Student: The target is the addiction module toxin RelE from Bacillota, with this sequence: MVKIANKFDSSNPLTKEMNELVNKFIAGNSNPGVGSKHLFNGVYELRSRNGARVYYRMVDDTMEILGKSDKNTQQKVIDILMKMYD

The starting binder is a nanobody: QVQLVESGGRLVQTGGSLRLSCAASGDTSSIKAMGWFRQAPGKEREFVAAIEWSGGSTYYADSVAGRFTISRDNAKNTVALQMNSLKPEDTAIYYCAAWVRLSEYTIKLYWGQGTQVTVSS

Predicted structure:
Amino acid sequence: MVKIANKFDSSNPLTKEMNELVNKFIAGNSNPGVGSKHLFNGVYELRSRNGARVYYRMVDDTMEILGKSDKNTQQKVIDILMKMYD
Amino acid sequence: QVQLVESGGRLVQTGGSLRLSCAASGDTSSIKAMGWFRQAPGKEREFVAAIEWSGGSTYYADSVAGRFTISRDNAKNTVALQMNSLKPEDTAIYYCAAWVRLSEYTIKLYWGQGTQVTVSS
Repeated sequence: MVKIANKFDSSNPLTKEMNELVNKFIAGNSNPGVGSKHLFNGVYELRSRNGARVYYRMVDDTMEILGKSDKNTQQKVIDILMKMYD
Repeated sequence: QVQLVESGGRLVQTGGSLRLSCAASGDTSSIKAMGWFRQAPGKEREFVAAIEWSGGSTYYADSVAGRFTISRDNAKNTVALQMNSLKPEDTAIYYCAAWVRLSEYTIKLYWGQGTQVTVSS
């Protein structure tokens, strides 16, 4: 999993973010400006309302978390994922 | 593995009410959310409602907001869907769903077998 230091790492950092972002993805809420965005090769970016980004892919009914970022680290994480999955 | 069993689907008249229930069994300690989807004949399956297992936040499709209420009983591992002001457009097979954390980085979606709701004119 690709992870860069951000304010969401102070506890089990994926459980609460993961539930919020998964529920937004499952509910189909792509408006307005909060939702899932395809980046490349089946890798998606999911944004939370508090600025976290989670990068994932789907394998059948399984969501696999590839990494996370905030707004400031977004491009760094995407560049790493492109080298790994492009 | 998680198994989901729905109950409560039946024939009701327009304007009526119905309560669906879903019980989860198996490895339920990692359930993060439960909810409902539905599929009408000739249509794609669509999201209806979901509830977070820990915080209790709820989510509804626009088509059911204000008419349907999702609730949970964590002690019994059940989720319920109270459906009020039913319309013929609500006719569908209703599927219980559970989002289950399999590892630090993976969430798997599990499905029940479905329960039929029919709303007559």

Tutor: All the structures and binding effects we discuss are computed predictions rather than measurements.

Student: The first variant puts leucine in place of the binder's Tyr105, in CDR3. The tyrosine rests against target Met1 and shares a backbone hydrogen bond with target Ile65. What happens?

Tutor: It is predicted to bind worse, so the starting design remains the incumbent, the best so far. No reliable binding arrangement emerges, which leaves the cause unclear.

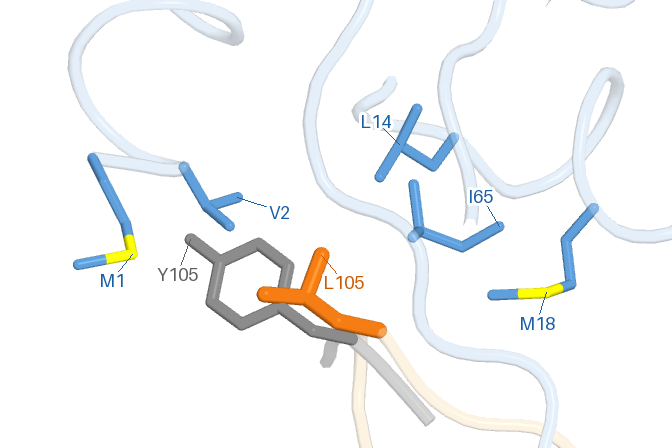
Leucine (orange) in place of binder Tyr105 (gray), with target residues including Met1 and Ile65 in blue. The close-ups each come from a single predicted structure, whose polar contacts are dashed; the text follows the consensus of the predictions, so the two can differ.

Student: What about alanine in place of Glu52 in CDR2, with asparagine in place of Arg101 and tryptophan in place of Thr106 in CDR3?

Tutor: Glu52 has no lasting contact, Arg101 grazes target Asn12, Leu14 and Met18, and Thr106 grazes target Thr62 and Met63. The predicted loss is large. The binder cannot be placed with confidence, and no single mutation can be blamed.

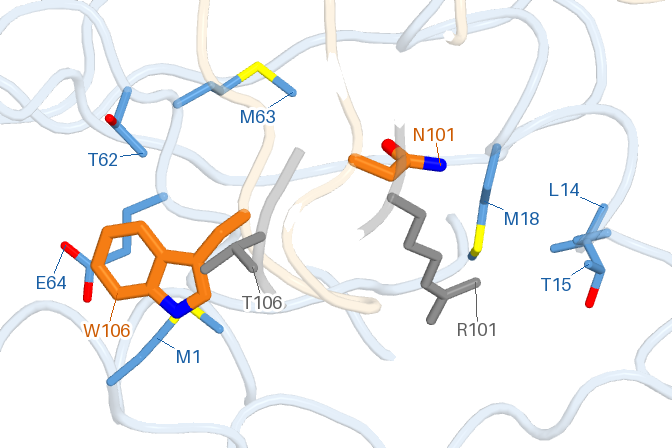
Tryptophan in place of Thr106 and asparagine in place of Arg101, with target Leu14, Met18, Thr62 and Met63.

Student: Next come threonine in place of Ala33 in CDR1, leucine in place of Tyr105 again, and tyrosine in place of Ile107 in CDR3.

Tutor: Ala33 has no steady partner, while Ile107 touches target Met18 and pairs with the backbone of target Met63. The modelled interface improves, making this the incumbent. Thr33 meets target Ala27, Leu105 lies against target Met1 and Ile65, and Tyr107 covers target Val22, Ile26 and Met63. Both backbone bonds survive. The binder also shifts: framework Phe37 reaches target Ser30, Phe47 moves from target Ile26 to Gly28, and Tyr59 from target Asn23 to Ala27. The new ring may fill a hydrophobic patch between helix and strand, though the three mutations share the credit.

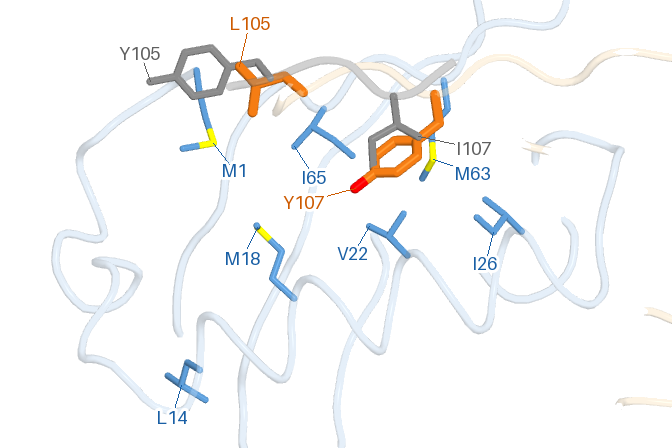
Tyrosine in place of Ile107 and leucine in place of Tyr105, with target Met1, Val22, Ile26, Met63 and Ile65.

Student: From there, what about phenylalanine in place of Tyr59, tryptophan in place of Tyr107 and valine in place of Leu109?

Tutor: Tyr59, in CDR2, touches target Ala27, Tyr107 occupies that patch, and Leu109, in CDR3, has a backbone bond to target Asp61. The modelled interface deteriorates sharply, with no dependable placement. Tryptophan might be too bulky, but its effect is not isolated.

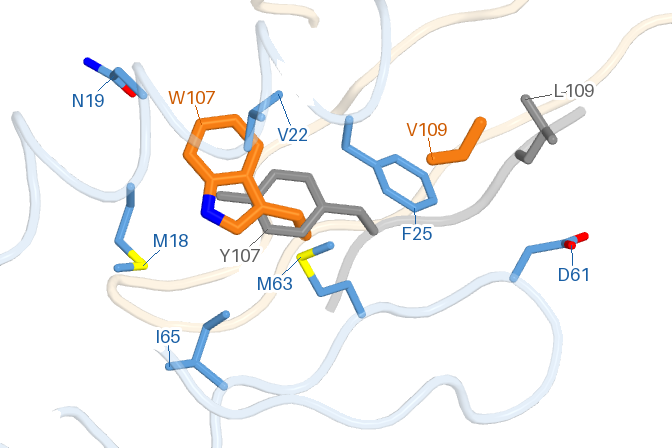
Tryptophan in place of Tyr107 and valine in place of Leu109, with target Val22, Asp61 and Met63.

Student: And asparagine in place of Thr33, valine in place of Thr106 and arginine in place of Tyr107?

Tutor: In the incumbent, these residues touch target Ala27, target Glu64 and the hydrophobic patch, respectively. The result is a predicted loss. Asn33 keeps its contact, but Val106 only brushes target Thr62 and Met63, and Arg107 misses target Val22. A charged side chain probably suits that patch poorly, although the other mutations may contribute.

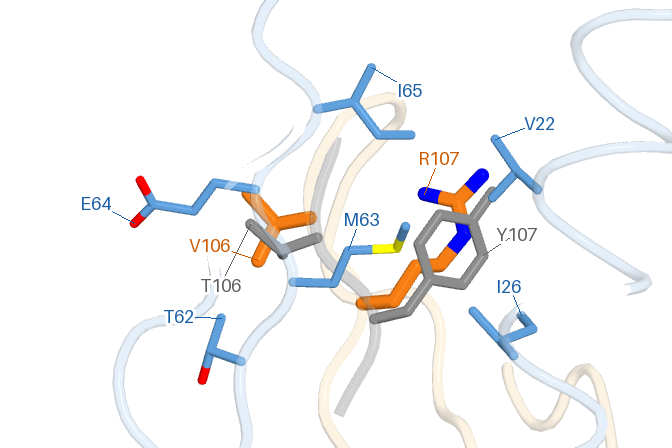
Arginine in place of Tyr107 and valine in place of Thr106, with target Val22, Ile26, Met63 and Glu64.

Student: Lys108, in CDR3, makes only glancing contact with target Asp61 and Thr62. What does arginine in place of Lys108 do?

Tutor: Predicted binding is essentially unchanged, and the incumbent stays. Arg108 forms a hydrogen bond to target Thr62, perhaps worth little more than the bonds to water it replaces.

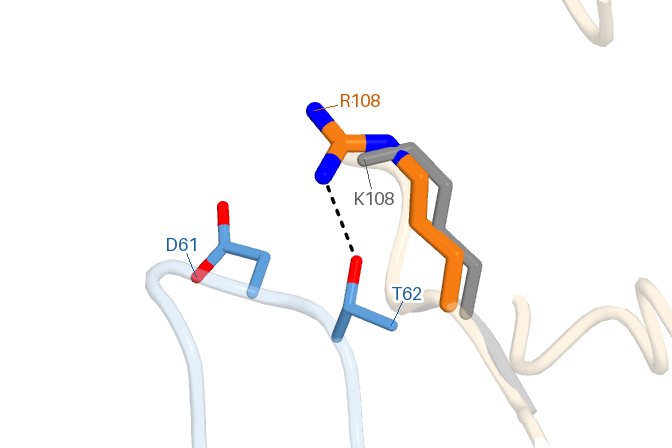
Arginine in place of Lys108, with target Asp61 and Thr62.

Student: How about valine in place of Thr33, which sits against target Ala27?

Tutor: The prediction stays level, so threonine is kept. Val33 touches both target Ile26 and Ala27, but Thr106 leaves target Glu64 and Tyr107 loses its packing with target Met63. These changes may cancel out.

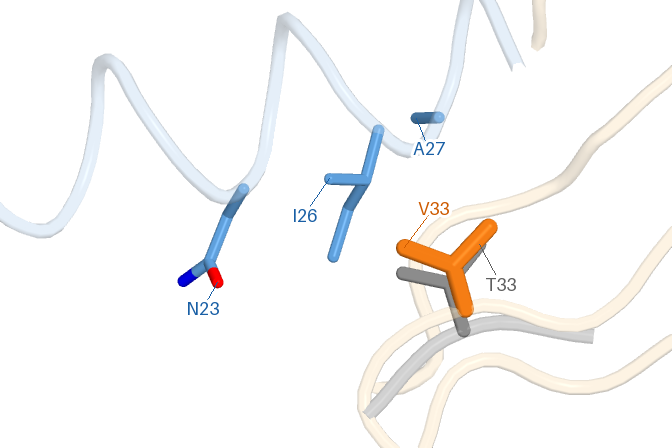
Valine in place of Thr33, with target Asn23, Ile26 and Ala27.

Student: Another variant has lysine in place of Trp99, glycine in place of Leu105 and tryptophan in place of Tyr107, all in CDR3.

Tutor: Trp99 lies against target Ile26, Met58 and Met63 and hydrogen-bonds to that isoleucine's backbone. Leu105 touches target Met1 and Ile65, and Tyr107 covers the patch. This variant is predicted to bind far worse, and it finds no convincing position. Removing two hydrophobic side chains while enlarging a third plausibly disrupts the core of the interface.

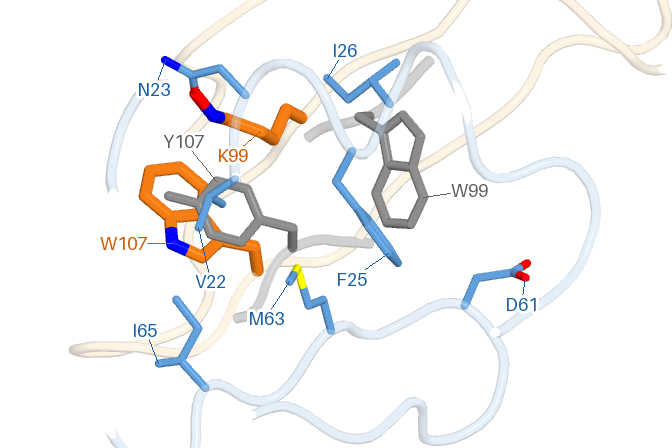
Tryptophan in place of Tyr107 and lysine in place of Trp99, with target Val22, Ile26 and Met63.

Student: What follows from valine in place of Lys32 in CDR1, arginine in place of Lys108 and arginine in place of Leu109?

Tutor: Lys32 touches target Ile26, Lys108 skims target Asp61 and Thr62, and Leu109 offers just its backbone bond. There is a predicted gain, and all three mutations carry forward. Val32 still touches target Ile26, Arg108 bonds to target Thr62, and Arg109 adds packing and a salt bridge with target Asp61. Leu105 and Thr106 lose contact with target Met1 and Glu64, respectively. Since Arg108 alone makes no clear difference, the new charge pair is a likely contributor, but shedding lysine at position 32 could matter too.

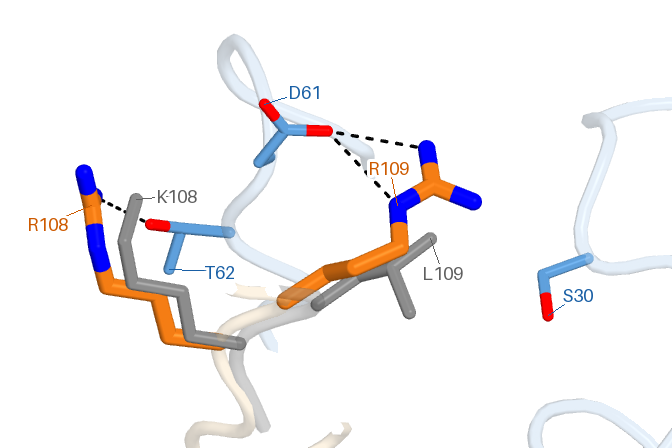
Arginine in place of both Leu109 and Lys108, with target Ser30, Asp61 and Thr62.

Student: Suppose the only mutation is arginine in place of Tyr107, whose ring touches target Val22, Ile26 and Met63.

Tutor: The modelled interface deteriorates. Of those partners, arginine keeps only Met63, backbone bond included. Trp99 also loses target Met63, while Phe47 gains target Ala27. This suggests that the position needs broad hydrophobic contact as well as backbone pairing.

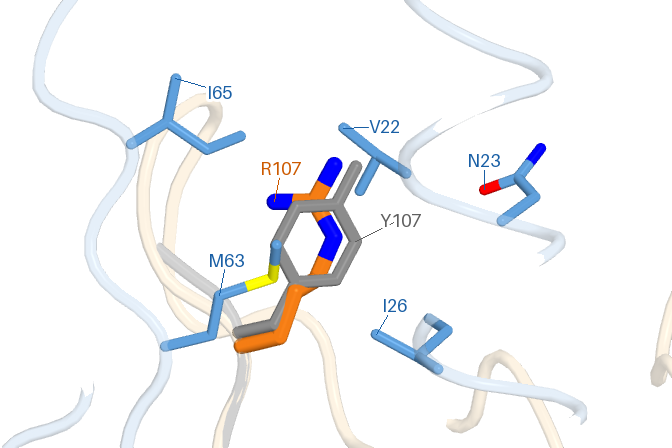
Arginine in place of Tyr107, with target Val22, Ile26 and Met63.

Student: And leucine in place of Glu52, which now just reaches target Ala27?

Tutor: That variant is predicted to bind better and becomes the incumbent. Leu52 settles against Asn23 and Ala27 on the target's helix, and Thr33 gains target Ile26. Leucine can probably cover this surface without the cost of stripping water from a carboxylate.

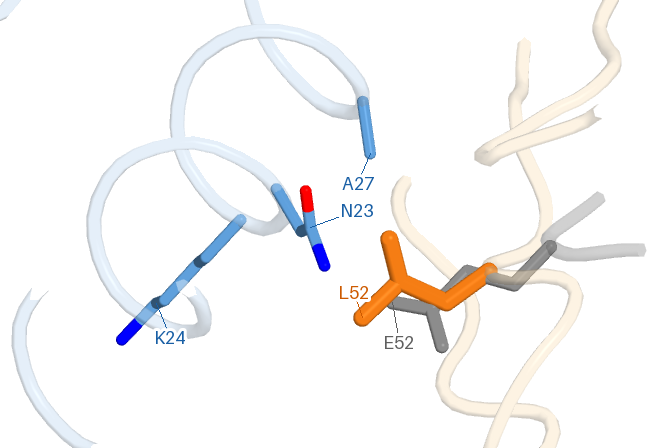
Leucine in place of Glu52, with target Asn23, Lys24 and Ala27.

Student: What about arginine in place of Ser54 in CDR2, with leucine in place of Val100 and isoleucine in place of Thr106 in CDR3?

Tutor: The first two have no stable contact, and Thr106 lightly touches target Thr62 and Met63. There is no clear predicted change, so none is kept. Arg54 and Leu100 still lack partners, while Ile106 meets target Glu64. That contact may be offset because Trp99 loses its hydrogen bond and binder Arg101 approaches another positive charge, target Lys68.

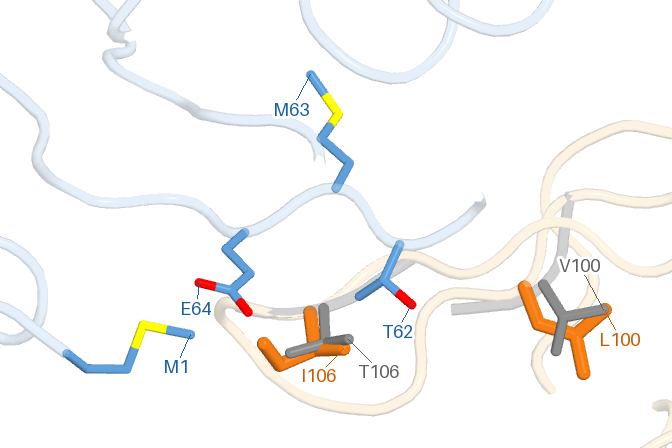
Isoleucine in place of Thr106 and leucine in place of Val100, with target Thr62, Met63 and Glu64.

Student: Next are threonine in place of Val32, aspartate in place of Thr106 and tyrosine in place of Arg109.

Tutor: Val32 rests on target Asn23 and Ile26, Thr106 has only its light contacts, and Arg109 pairs with target Asp61. A large predicted loss follows, with no trustworthy arrangement to inspect. Tyrosine cannot form the salt bridge, and aspartate might be repelled by target Glu64, but neither explanation is tested separately.

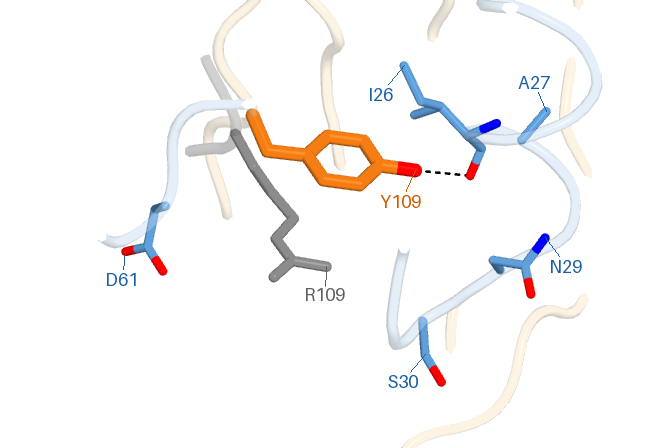
Tyrosine in place of Arg109, with target Asn29, Ser30 and Asp61.

Student: How does the binder fare with isoleucine in place of Val32, glutamate in place of Leu52 and phenylalanine in place of Tyr107?

Tutor: Val32 and Leu52 both lie on the target's helix, sharing its Asn23, and Tyr107 now touches target Val22, Ile26, Met63 and Ile65. The variant is predicted to bind worse. Phe107 keeps all of tyrosine's contacts, but Ile32 and Glu52 miss target Asn23, Thr33 loses target Ile26, and Arg108 loses its hydrogen bond. Undoing the favorable Leu52 mutation may be explanation enough.

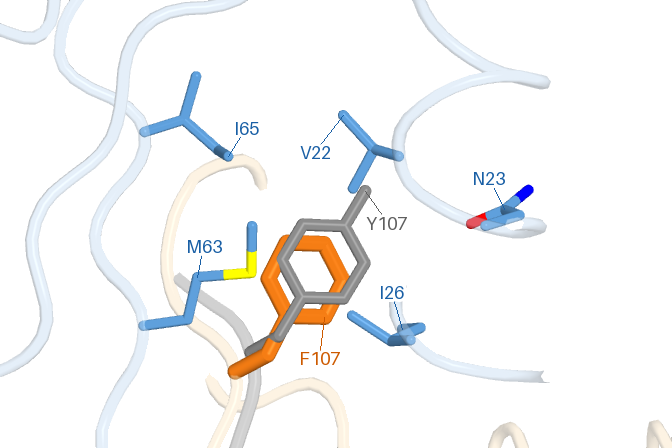
Phenylalanine in place of Tyr107, with target Val22, Ile26, Met63 and Ile65.

Student: What about arginine in place of Thr33, tyrosine in place of Trp99 and lysine in place of Thr106?

Tutor: Thr33 touches target Ile26 and Ala27, Trp99 spans target Ile26, Met58 and Met63, and Thr106 grazes the target's strand. The modelled interface deteriorates greatly. Arg33 adds a hydrogen bond to the backbone of target Asn23, and Lys106 a salt bridge with target Glu64. However, Tyr99 reaches neither methionine, Val32 leaves the helix, and Leu52 loses target Ala27. The new polar contacts apparently cannot repay the lost packing.

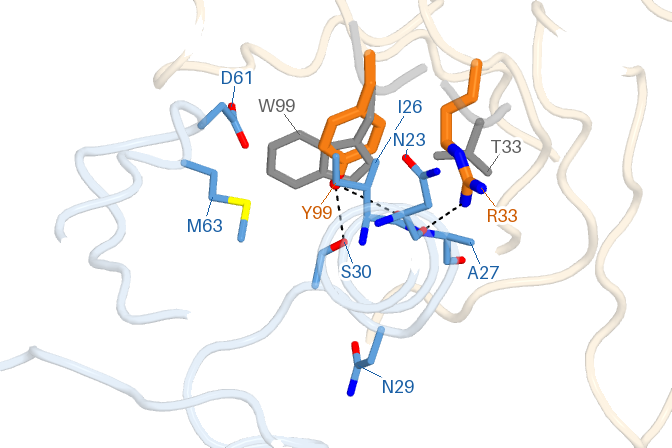
Tyrosine in place of Trp99 and arginine in place of Thr33, with target Asn23, Ile26, Ala27 and Met63.

Student: And tyrosine in place of Thr106, threonine in place of Arg108 and methionine in place of Arg109?

Tutor: Thr106 is only loosely engaged, while the arginines bond to target Thr62 and Asp61. This brings a large predicted loss. Tyr106 hydrogen-bonds to target Glu64, and Thr108 to target Asp61 and Thr62, but Met109 retains only the backbone bond. Val32 and Thr33 also lose target Ile26, and Trp99 loses target Met58. The missing salt bridge and looser packing probably outweigh the added bonds.

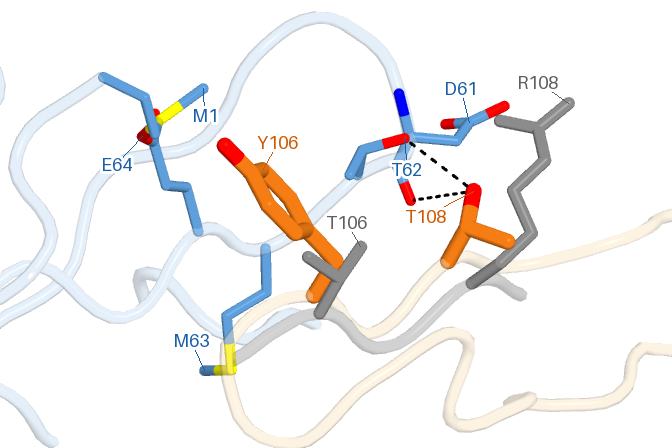
Tyrosine in place of Thr106 and threonine in place of Arg108, with target Asp61, Thr62 and Glu64.

Student: What does tyrosine in place of Ala50 do? That CDR2 alanine touches target Ala27.

Tutor: It is predicted to bind worse. Tyr50 touches the same residue and gains no other, while Thr33 loses target Ile26. The larger ring may crowd its neighbors.

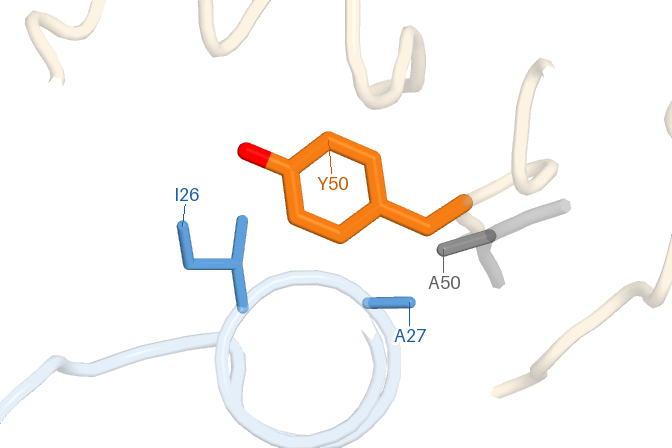
Tyrosine in place of Ala50, with target Ile26 and Ala27.

Student: Which design comes out best overall?

Tutor: The incumbent carrying Val32, Thr33, Leu52, Leu105, Tyr107, Arg108 and Arg109. It is predicted to bind far better than the starting nanobody, with moderate confidence in the modelled interface. Its sequence is: QVQLVESGGRLVQTGGSLRLSCAASGDTSSIVTMGWFRQAPGKEREFVAAILWSGGSTYYADSVAGRFTISRDNAKNTVALQMNSLKPEDTAIYYCAAWVRLSELTYRRYWGQGTQVTVSS

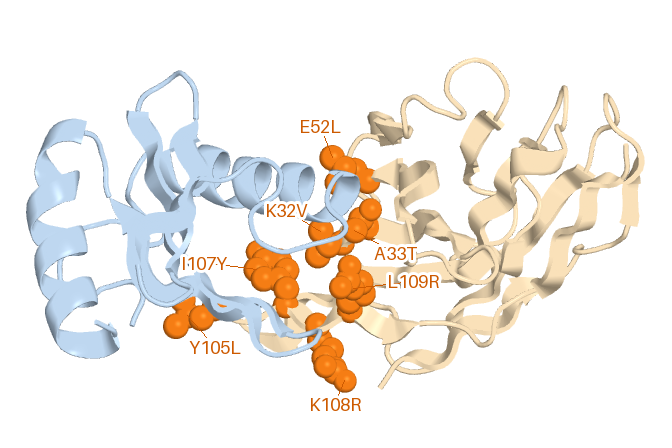
The final complex, with the target in pale blue, the binder in pale orange and side chains that differ from the start as orange spheres.

Student: So what does this target want from a binder?

Tutor: The predictions favor a CDR3 running along the target's strand, with binder positions 105, 107 and 109 making backbone hydrogen bonds to target Ile65, Met63 and Asp61. Binder Trp99 and Tyr107 supply aromatic cover for the hydrophobic patch around target Val22, Ile26, Met58 and Met63. Compact, uncharged side chains at binder positions 32, 33, 50 and 52 suit the target's helix, with Leu52 the one gain shown in isolation. Arginine at binder position 109 appears to complement target Asp61, though it is never tested alone.

They disfavor arginine at binder position 107, glutamate at 52 and a bulky ring at 50. Tryptophan at 107 and replacements for Trp99 or Arg109 also fare poorly, but only combinations are tested. Extra hydrogen bonds or salt bridges do not appear worth having at the expense of the central packing.